Client: A phenylalanine sits on a strand of my target, a cysteine dioxygenase from Micromonosporaceae, where my minibinder meets it.

The target is: MKTATATVLTALSAYYAASAPAPRFSRRSRTARRIAVAEDHEAWLMAWLPGQSTELHDHGGERTPSEAGFTVLDGELREYTVVPGYFPSLEQRRLTSGDSSAVSPRTVHAVRNASDRPAVSVHVYAPRLELMRSYLFDETGLSLGAIRKAGSDW

The starting binder is: DIRLRRDDLLDALWMLLSNSGFDPSDSSASGTFAFRLEDDDGNTYEVYARISSSSISLWYYDSDGNRRPLSSDDLDDDDDFDFDLNGLLRRVR

Backbone model:
């Protein structure tokens, strides 16, 4: 069932990024448009104006959570990952054009455009994404927020 | 010892104050958090923040394990910047 590795998903995201259609930006929110559907994965094109961000979330499925990988085509994004620590802890990574990140199934993270320029990224999920679970992060750590269905509640 | 980009640190604080469940406008709220940040060479650093409705205190531990307050001298070549940390708190409210 879980057939993809971090290397495979980052490579797929770069592959789809190389031929991605023109992005469409929205002042209301970061956009996400599905650009490929295969039996064992799907790919999404995302466009981010300055300040736009996801929630802290994972890629949970009820039975089979998804791995994810993404590549930045243009601009700069920051990835925040919740990591173990004595205090509630976030790890920051800065990603620019051509950079990729792999996200294991239960990792809680957010992606944000903290720059003053638009950004574009391609994200691949394997298996195809069923659910995203959002999380609250405060002085006590993580707690579950909302559960969102892929494609309809993003 | 520690050299961080100012903008990376500020965005990490903004991320916590804007997009998490921690609500600094609640006068009883306080918490301690850690941030793992990278410099341009790929070195990682842990910065700690105690945040309440009225203040933010930042520190790190040096190579000898001593707690040091984080200051503008620890940030990349912006020697006279003043963190507007109270401004950040007001904007979240």
């Amino acid at each position: 069932m879980k057939t993809a590795t971090a290397t495979v998903l980052t490579a797929l995201s770069a592959y789809y990024a190389a031929s991605a259609p023109a992005p469409r930006f929205s002042r209301r929110s970061r956009t996400a448009r599905r650009i490929a559907v295969a039996e064992d994965h799907e790919a999404w094109l995302m466009a981010w104006l300055p300040g736009q961000s996801t929630e802290l979330h994972d890629h949970g499925g009820e039975r089979t959570p998804s791995e994810a990988g993404f590549t930045v085509l243009d601009g700069e994004l920051r990835e925040y990952t919740v990591v173990p620590g004595y205090f509630p802890s976030l790890e920051q990574r800065r990603l620019t054009s051509g950079d990729s990140s792999a996200v294991s199934p239960r990792t809680v993270h957010a992606v944000r455009n903290a720059s003053d320029r638009p950004a574009v990224s391609v994200h691949v999920y394997a298996p195809r994404l069923e659910l995203m679970r959002s999380y609250l992060f405060d002085e006590t750590g993580l707690s579950l927020g909302a559960i969102r269905k892929a494609g309809s509640d993003w | 010892d520690i050299r961080l980009r100012r903008d990376d640190l500020l965005d990490a604080l903004w991320m916590l104050l804007s997009n998490s469940g921690f609500d600094p406008s609640d006068s009883s709220a306080s918490g301690t958090f850690a941030f793992r940040l990278e410099d341009d060479d790929g070195n990682t650093y842990e910065v700690y923040a105690r945040i309440s409705s009225s203040s933010i205190s930042l520190w790190y531990y040096d190579s000898d394990g001593n707690r040091r307050p984080l200051s503008s001298d620890d940030l990349d070549d912006d020697d006279d910047f003043d963190f507007d940390l109270n401004g950040l708190l007001r904007r979240v409210r």

Consultant: That is the target's Phe137. The binder's first helix and the following loop reach from target Arg78 and Tyr80 across to it, while the binder's first strand pairs with the target's around Leu90. All structures and binding outcomes here come from prediction, not measurement. We compare each design with the incumbent, the best so far.

Client: Does mutating binder phenylalanine 22 to tyrosine weaken binding? That loop residue rests against target Asp138 and Glu139.

Consultant: Not weaker, just equivalent in the prediction, so the incumbent stays. Tyr22 has no stable contact, but binder Asn19 takes over hydrogen bonding to target Phe137 from its neighbours. The loop seems adaptable.

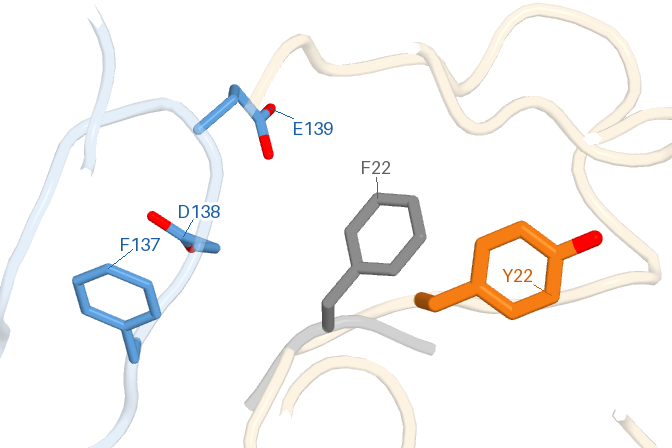
Phenylalanine 22 to tyrosine near target Phe137, Asp138 and Glu139, with the old side chain gray, the new orange and target residues blue. The close-ups each come from a single predicted structure, whose polar contacts are dashed; a bond that most other predictions lack is treated as absent in the text.

Client: Is binding better after aspartate 7 to methionine, glycine 21 to phenylalanine, phenylalanine 22 to methionine and alanine 34 to serine? Asp7 grazes target Arg78, Gly21 bonds to Phe137's backbone, and Ala34 pairs with Pro88 and Leu90.

Consultant: Not better; predicted binding is about unchanged, and we keep the incumbent. Phe21 nestles against target Leu56, Tyr80, Leu90 and Ala110, and Ser34 hydrogen bonds to Ser89. The binder's helix loses some contacts, perhaps cancelling those gains.

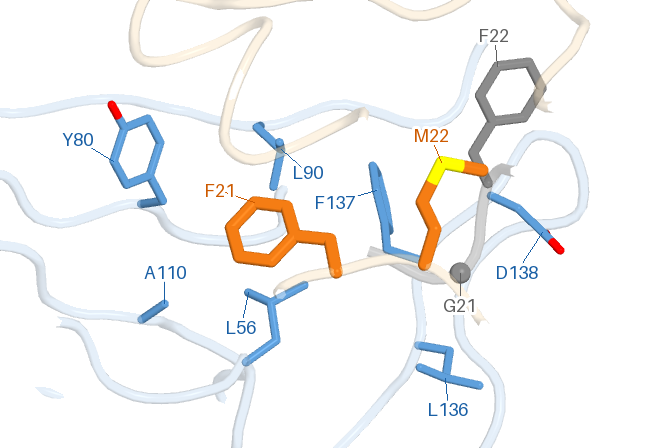
Glycine 21 to phenylalanine and phenylalanine 22 to methionine near target Leu56, Tyr80 and Phe137, with the old binder overlaid on the new pose.

Client: Is it true that leucine 37 to alanine leaves binding unaffected? That strand residue leans on target Gln92.

Consultant: No, predicted binding drops sharply, and no reliable complex emerges. Leucine's bulk probably supports the end of the paired strand, or the binder's own fold.

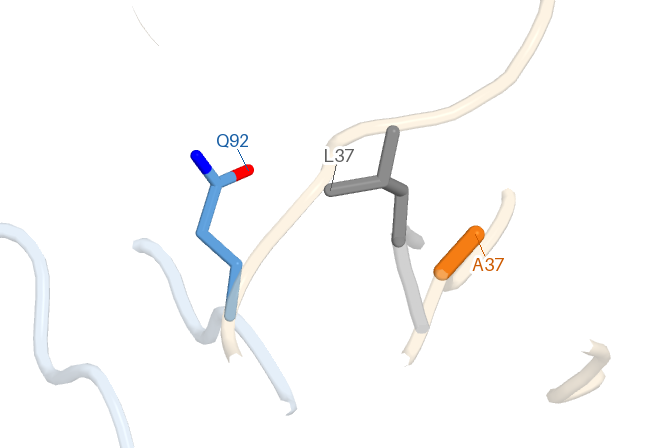
Leucine 37 to alanine beside target Gln92, overlaid on the incumbent's pose.

Client: Would tryptophan 14 to tyrosine help or hurt? It lies on the helix, against target Arg112.

Consultant: Help, by the prediction, and this becomes the incumbent. Tyr14 also lies against Arg112. Either ring suits arginine's flat, charged tip, so the contacts don't explain the gain.

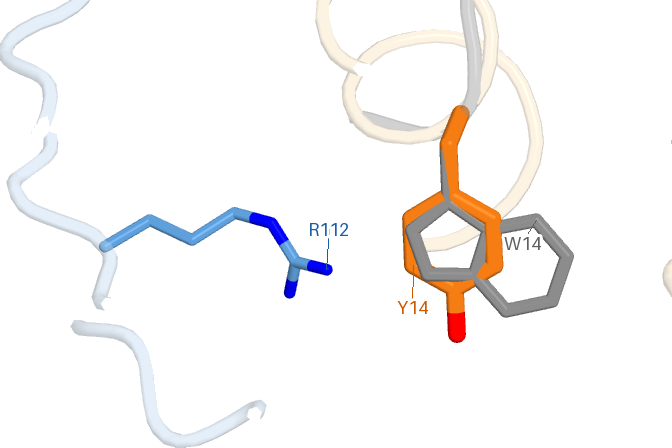
Tryptophan 14 to tyrosine beside target Arg112.

Client: Do arginine 5 to glutamine, aspartate 8 to leucine, phenylalanine 22 to leucine and alanine 34 to proline make a weaker binder? Arg5 sits by target Arg94, Asp8 forms a salt bridge with Arg78, Phe22 meets Phe137 through Glu139, and Ala34 pairs with the target's strand.

Consultant: Yes, far weaker as modelled, with no convincing placement. Proline lacks the backbone hydrogen that strand pairing needs, and leucine cannot form a salt bridge. Either could be responsible.

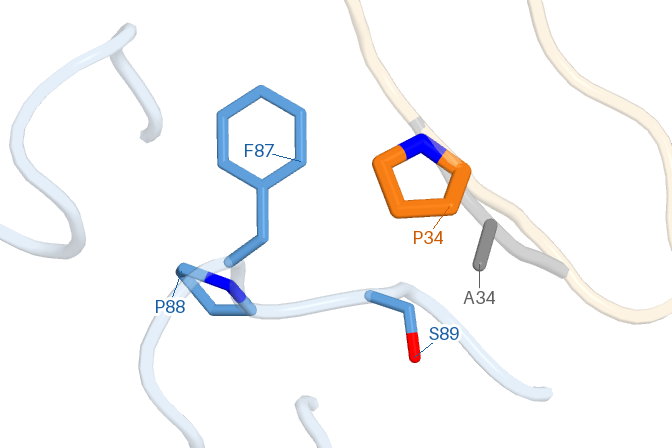
Alanine 34 to proline near target Phe87, Pro88 and Ser89.

Client: Is binding better after aspartate 11 to alanine, methionine 15 to leucine, alanine 34 to glycine and tyrosine 48 to phenylalanine? Asp11 bonds to target Tyr80 and Arg112, Met15 touches Leu56 and Tyr80, Ala34 touches Ser89, and Tyr48 meets Phe87.

Consultant: No, it is predicted to be worse. Ala11 gives up the hydrogen bonds and salt bridge, Leu15 keeps only Tyr80, and Gly34 still pairs but loses Ser89. Phe48 retains its contact. I suspect the missing carboxylate, though it isn't isolated.

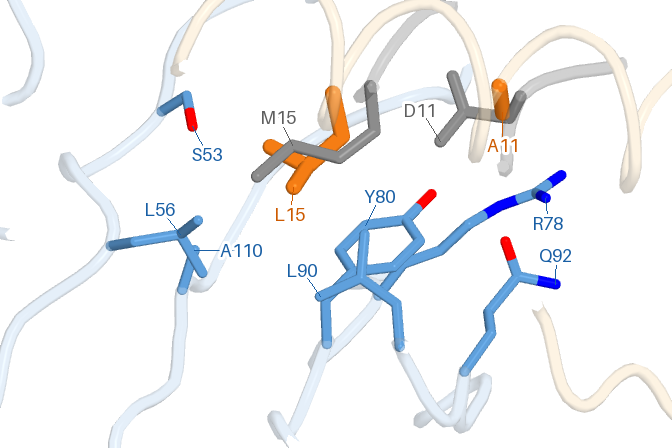
Aspartate 11 to alanine and methionine 15 to leucine near target Leu56, Arg78 and Tyr80.

Client: Is binding unaffected by arginine 5 to glutamate, aspartate 8 to glutamate, phenylalanine 33 to isoleucine and arginine 36 to glutamate? Arg5 and Asp8 face the target's arginines, Phe33 spans Pro88 and Phe137, and Arg36 lies along Val83 and Glu91, bonding to Pro84's backbone.

Consultant: No, computed binding falls steeply, leaving no dependable pose. Glu36 would put negative charge beside target Glu91, one plausible cause among several.

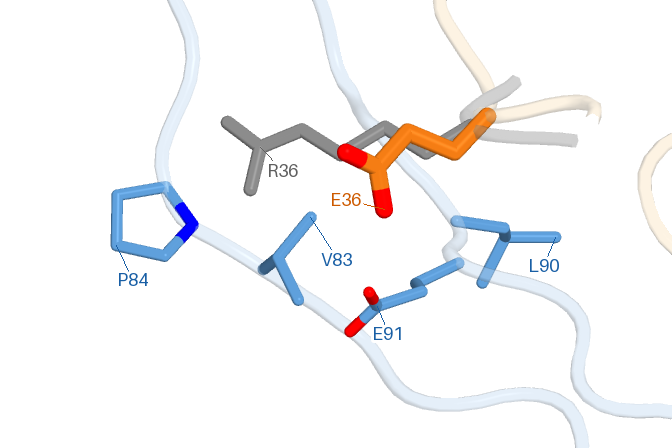
Arginine 36 to glutamate near target Val83, Pro84 and Glu91, overlaid on the incumbent's pose.

Client: Would glycine 31 to valine help or hurt? That strand position only brushes target Glu139.

Consultant: Hurt, the prediction says. Val31 presses on Glu139, while binder Asp11 and Ser20 each lose a hydrogen bond. The added bulk may shift the binder in this setting.

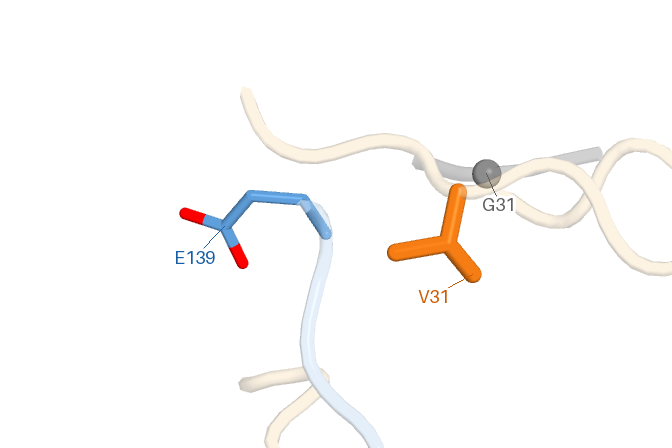
Glycine 31 to valine beside target Glu139.

Client: Does serine 52 to threonine weaken binding? It sits on the second strand, without lasting target contact.

Consultant: No, the two are predicted to be about equivalent, and the incumbent stands. Thr52 also stays clear of the target, which probably explains it.

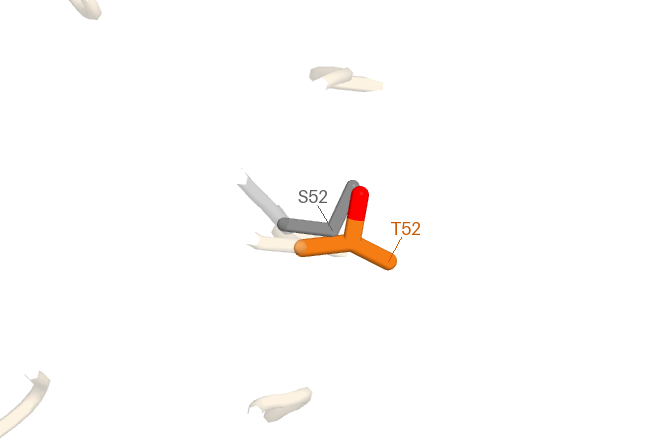
Serine 52 to threonine, with no target residue close enough to draw.

Client: Is binding better after aspartate 8 to proline, leucine 16 to glycine, serine 20 to threonine and arginine 36 to histidine? Leu16 and Ser20 touch target Phe137, Asp8 holds Arg78, and Arg36 reaches Pro84.

Consultant: It is much worse in the prediction, with no trustworthy complex. Proline and glycine both tend to destabilize helices, and histidine lacks arginine's reach, but their effects can't be separated.

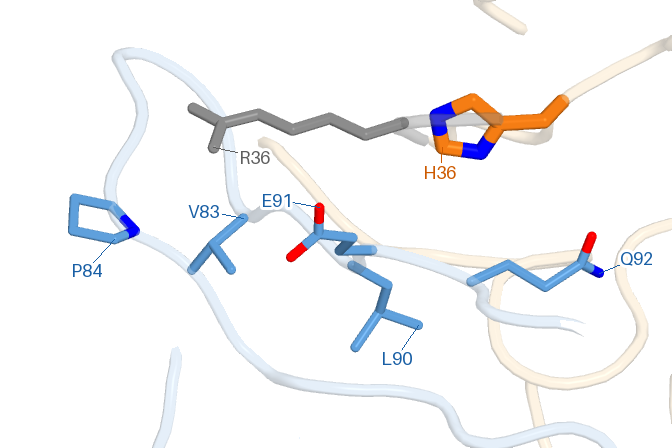
Arginine 36 to histidine near target Val83, Pro84 and Glu91, overlaid on the incumbent's pose.

Client: Is binding unaffected by aspartate 8 to glutamate, tyrosine 14 to phenylalanine, alanine 34 to leucine and arginine 36 to glutamate? Those residues meet target Arg78, Arg112, Ser89 and Glu91, respectively.

Consultant: No, expected binding plunges, and the binder finds no clear position. Leu34 may crowd the paired strands, and Glu36 again risks repulsion from target Glu91.

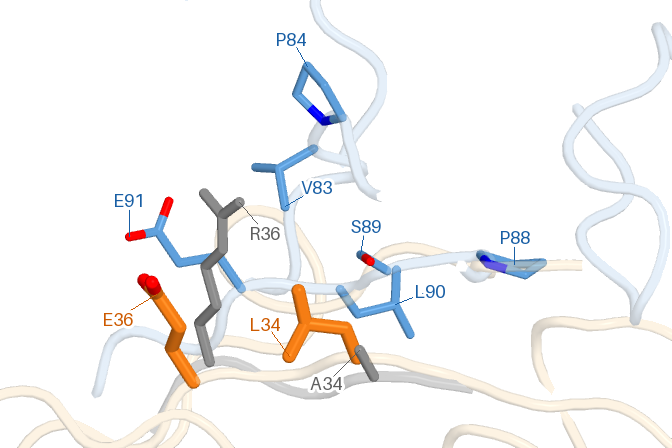
Arginine 36 to glutamate and alanine 34 to leucine near target Ser89 and Glu91, overlaid on the incumbent's pose.

Client: Would aspartate 8 to glutamate alone help or hurt? Besides bridging to target Arg78, Asp8 touches Gln92.

Consultant: Hurt, as modelled. Glu8 keeps Gln92 but switches its salt bridge to Arg94, while binder Asp7 picks up Arg78. With the charge unchanged, length seems to matter.

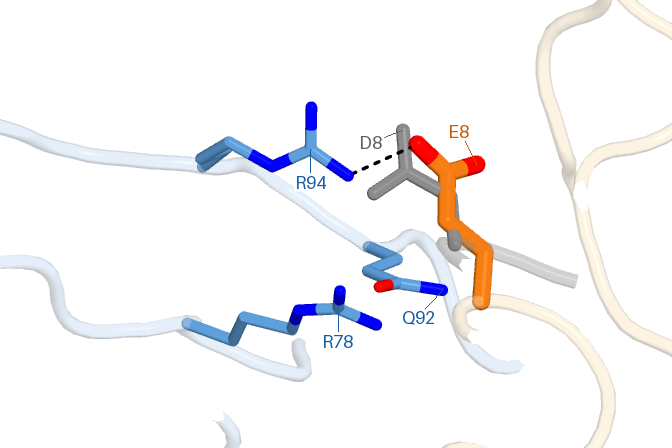
Aspartate 8 to glutamate among target Arg78, Gln92 and Arg94.

Client: Does phenylalanine 33 to aspartate make a weaker binder? Its ring touches target Pro88, Phe137, Asp138 and Glu139.

Consultant: Yes, predicted to be far weaker, with no credible pose. Aspartate likely forfeits the hydrophobic packing while bringing negative charge toward acidic neighbours.

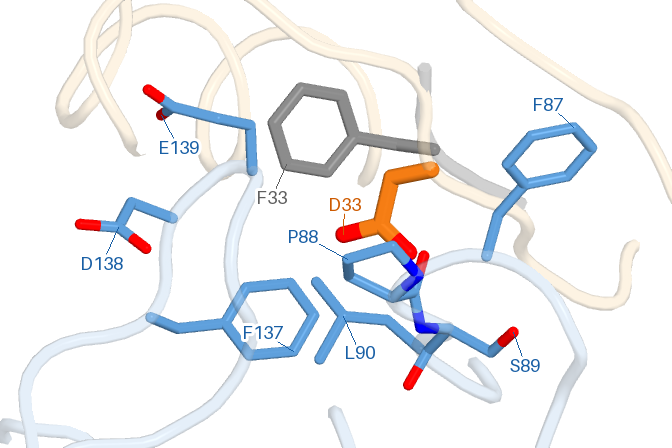
Phenylalanine 33 to aspartate near target Pro88, Phe137, Asp138 and Glu139, overlaid on the incumbent's pose.

Client: Is binding better after aspartate 11 to glutamine, methionine 15 to phenylalanine, phenylalanine 22 to leucine and phenylalanine 33 to isoleucine? The first pair contacts target Tyr80, the second Phe137 through Glu139.

Consultant: No, the computed result is much worse, without a settled complex. Gln11 lacks the charge for target Arg112, and Ile33 may not fill the ring's space, but no single mutation can be blamed.

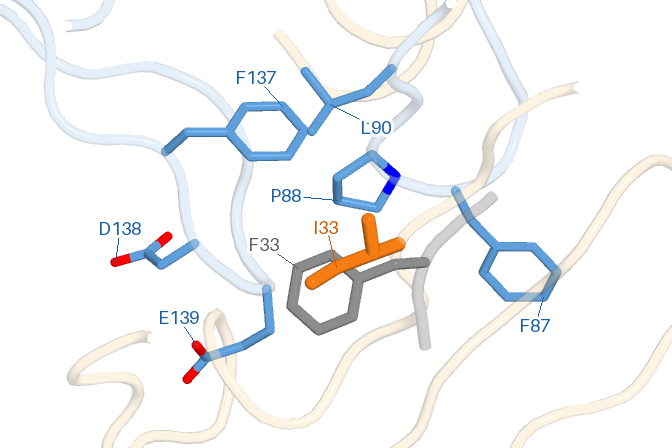
Phenylalanine 33 to isoleucine near target Pro88 and Phe137, overlaid on the incumbent's pose.

Client: Is binding unaffected by leucine 16 to alanine, glycine 21 to arginine, glycine 31 to valine and aspartate 78 to alanine? Leu16 and Gly21 contact target Phe137, Gly31 skims Glu139, and binder Asp78 has no regular partner.

Consultant: No, predicted binding rises, making this the incumbent. Arg21 keeps the backbone bond to target Phe137, lies against Leu136, forms a salt bridge with Asp138 and hydrogen bonds to Ser143. Ala16 makes only glancing contact, and Val31 and Ala78 none that lasts. Arginine is the tempting explanation, but it arrives in company.

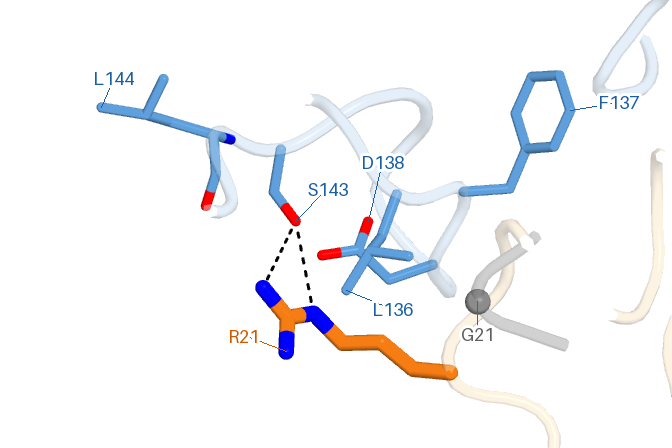
Glycine 21 to arginine near target Leu136, Phe137, Asp138 and Ser143.

Client: Would aspartate 11 to asparagine, arginine 21 to leucine, phenylalanine 35 to arginine and aspartate 40 to asparagine help or hurt? Phe35 rests on target Leu90, and the others form salt bridges with Arg112, Asp138 and Arg94, respectively.

Consultant: Hurt badly, by the prediction, and no firm pose remains. Those bridges become impossible, and a charge lands beside hydrophobic Leu90; each could contribute.

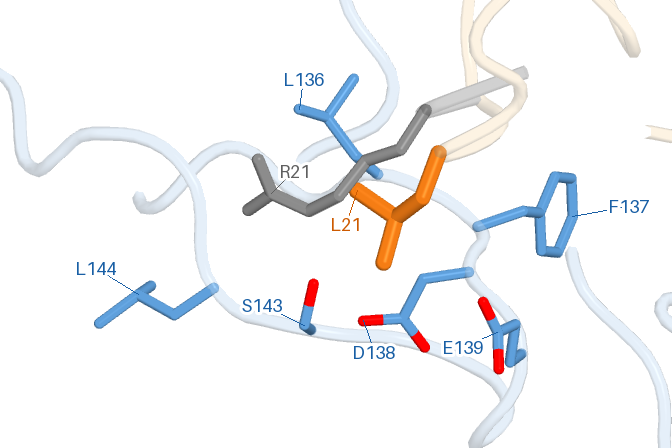
Arginine 21 to leucine near target Leu136, Asp138 and Ser143, overlaid on the incumbent's pose.

Client: Does phenylalanine 35 to serine alone, at that contact with target Leu90, weaken binding?

Consultant: Yes, greatly, as predicted. Ser35 scarcely reaches target Ser89 and Leu90, and binder Phe33 loses Pro88. New contacts elsewhere apparently cannot replace the large hydrophobic ring.

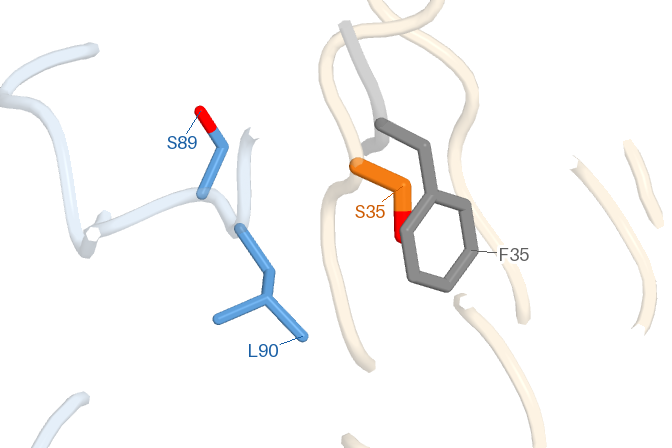
Phenylalanine 35 to serine beside target Ser89 and Leu90.

Client: Which design comes out best?

Consultant: The one carrying Tyr14, Ala16, Arg21, Val31 and Ala78. It is predicted to bind better than the start, with a confidently modelled interface.

Its sequence is: DIRLRRDDLLDALYMALSNSRFDPSDSSASVTFAFRLEDDDGNTYEVYARISSSSISLWYYDSDGNRRPLSSDDLDDADDFDFDLNGLLRRVR

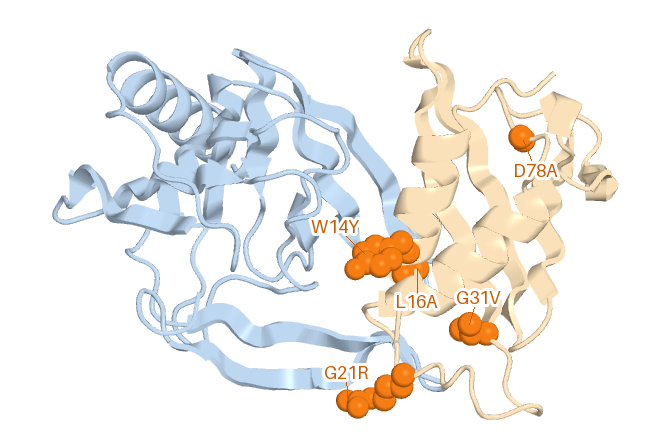
The final complex, target pale blue and binder pale orange, with side chains that differ from the start as orange spheres.

Client: What does this target want from a binder?

Consultant: The predictions favor a strand paired with target Pro88 through Gln92, carrying large hydrophobic side chains: binder Phe33, Phe35 and Leu37. They also favor a small residue at 34 and arginine at 36, though that evidence comes from combined mutations.

On the helix, they favor aspartate at 8 for target Arg78, probably aspartate at 11 for Tyr80 and Arg112, and tyrosine over tryptophan at 14. The loop is more forgiving: it keeps a backbone bond to target Phe137, and arginine at 21 appears to suit Asp138.

They argue against shrinking the strand's hydrophobic residues, lengthening Asp8 or putting an acid at 33, and, less certainly, against an acid at 36 or proline in the helix or paired strand.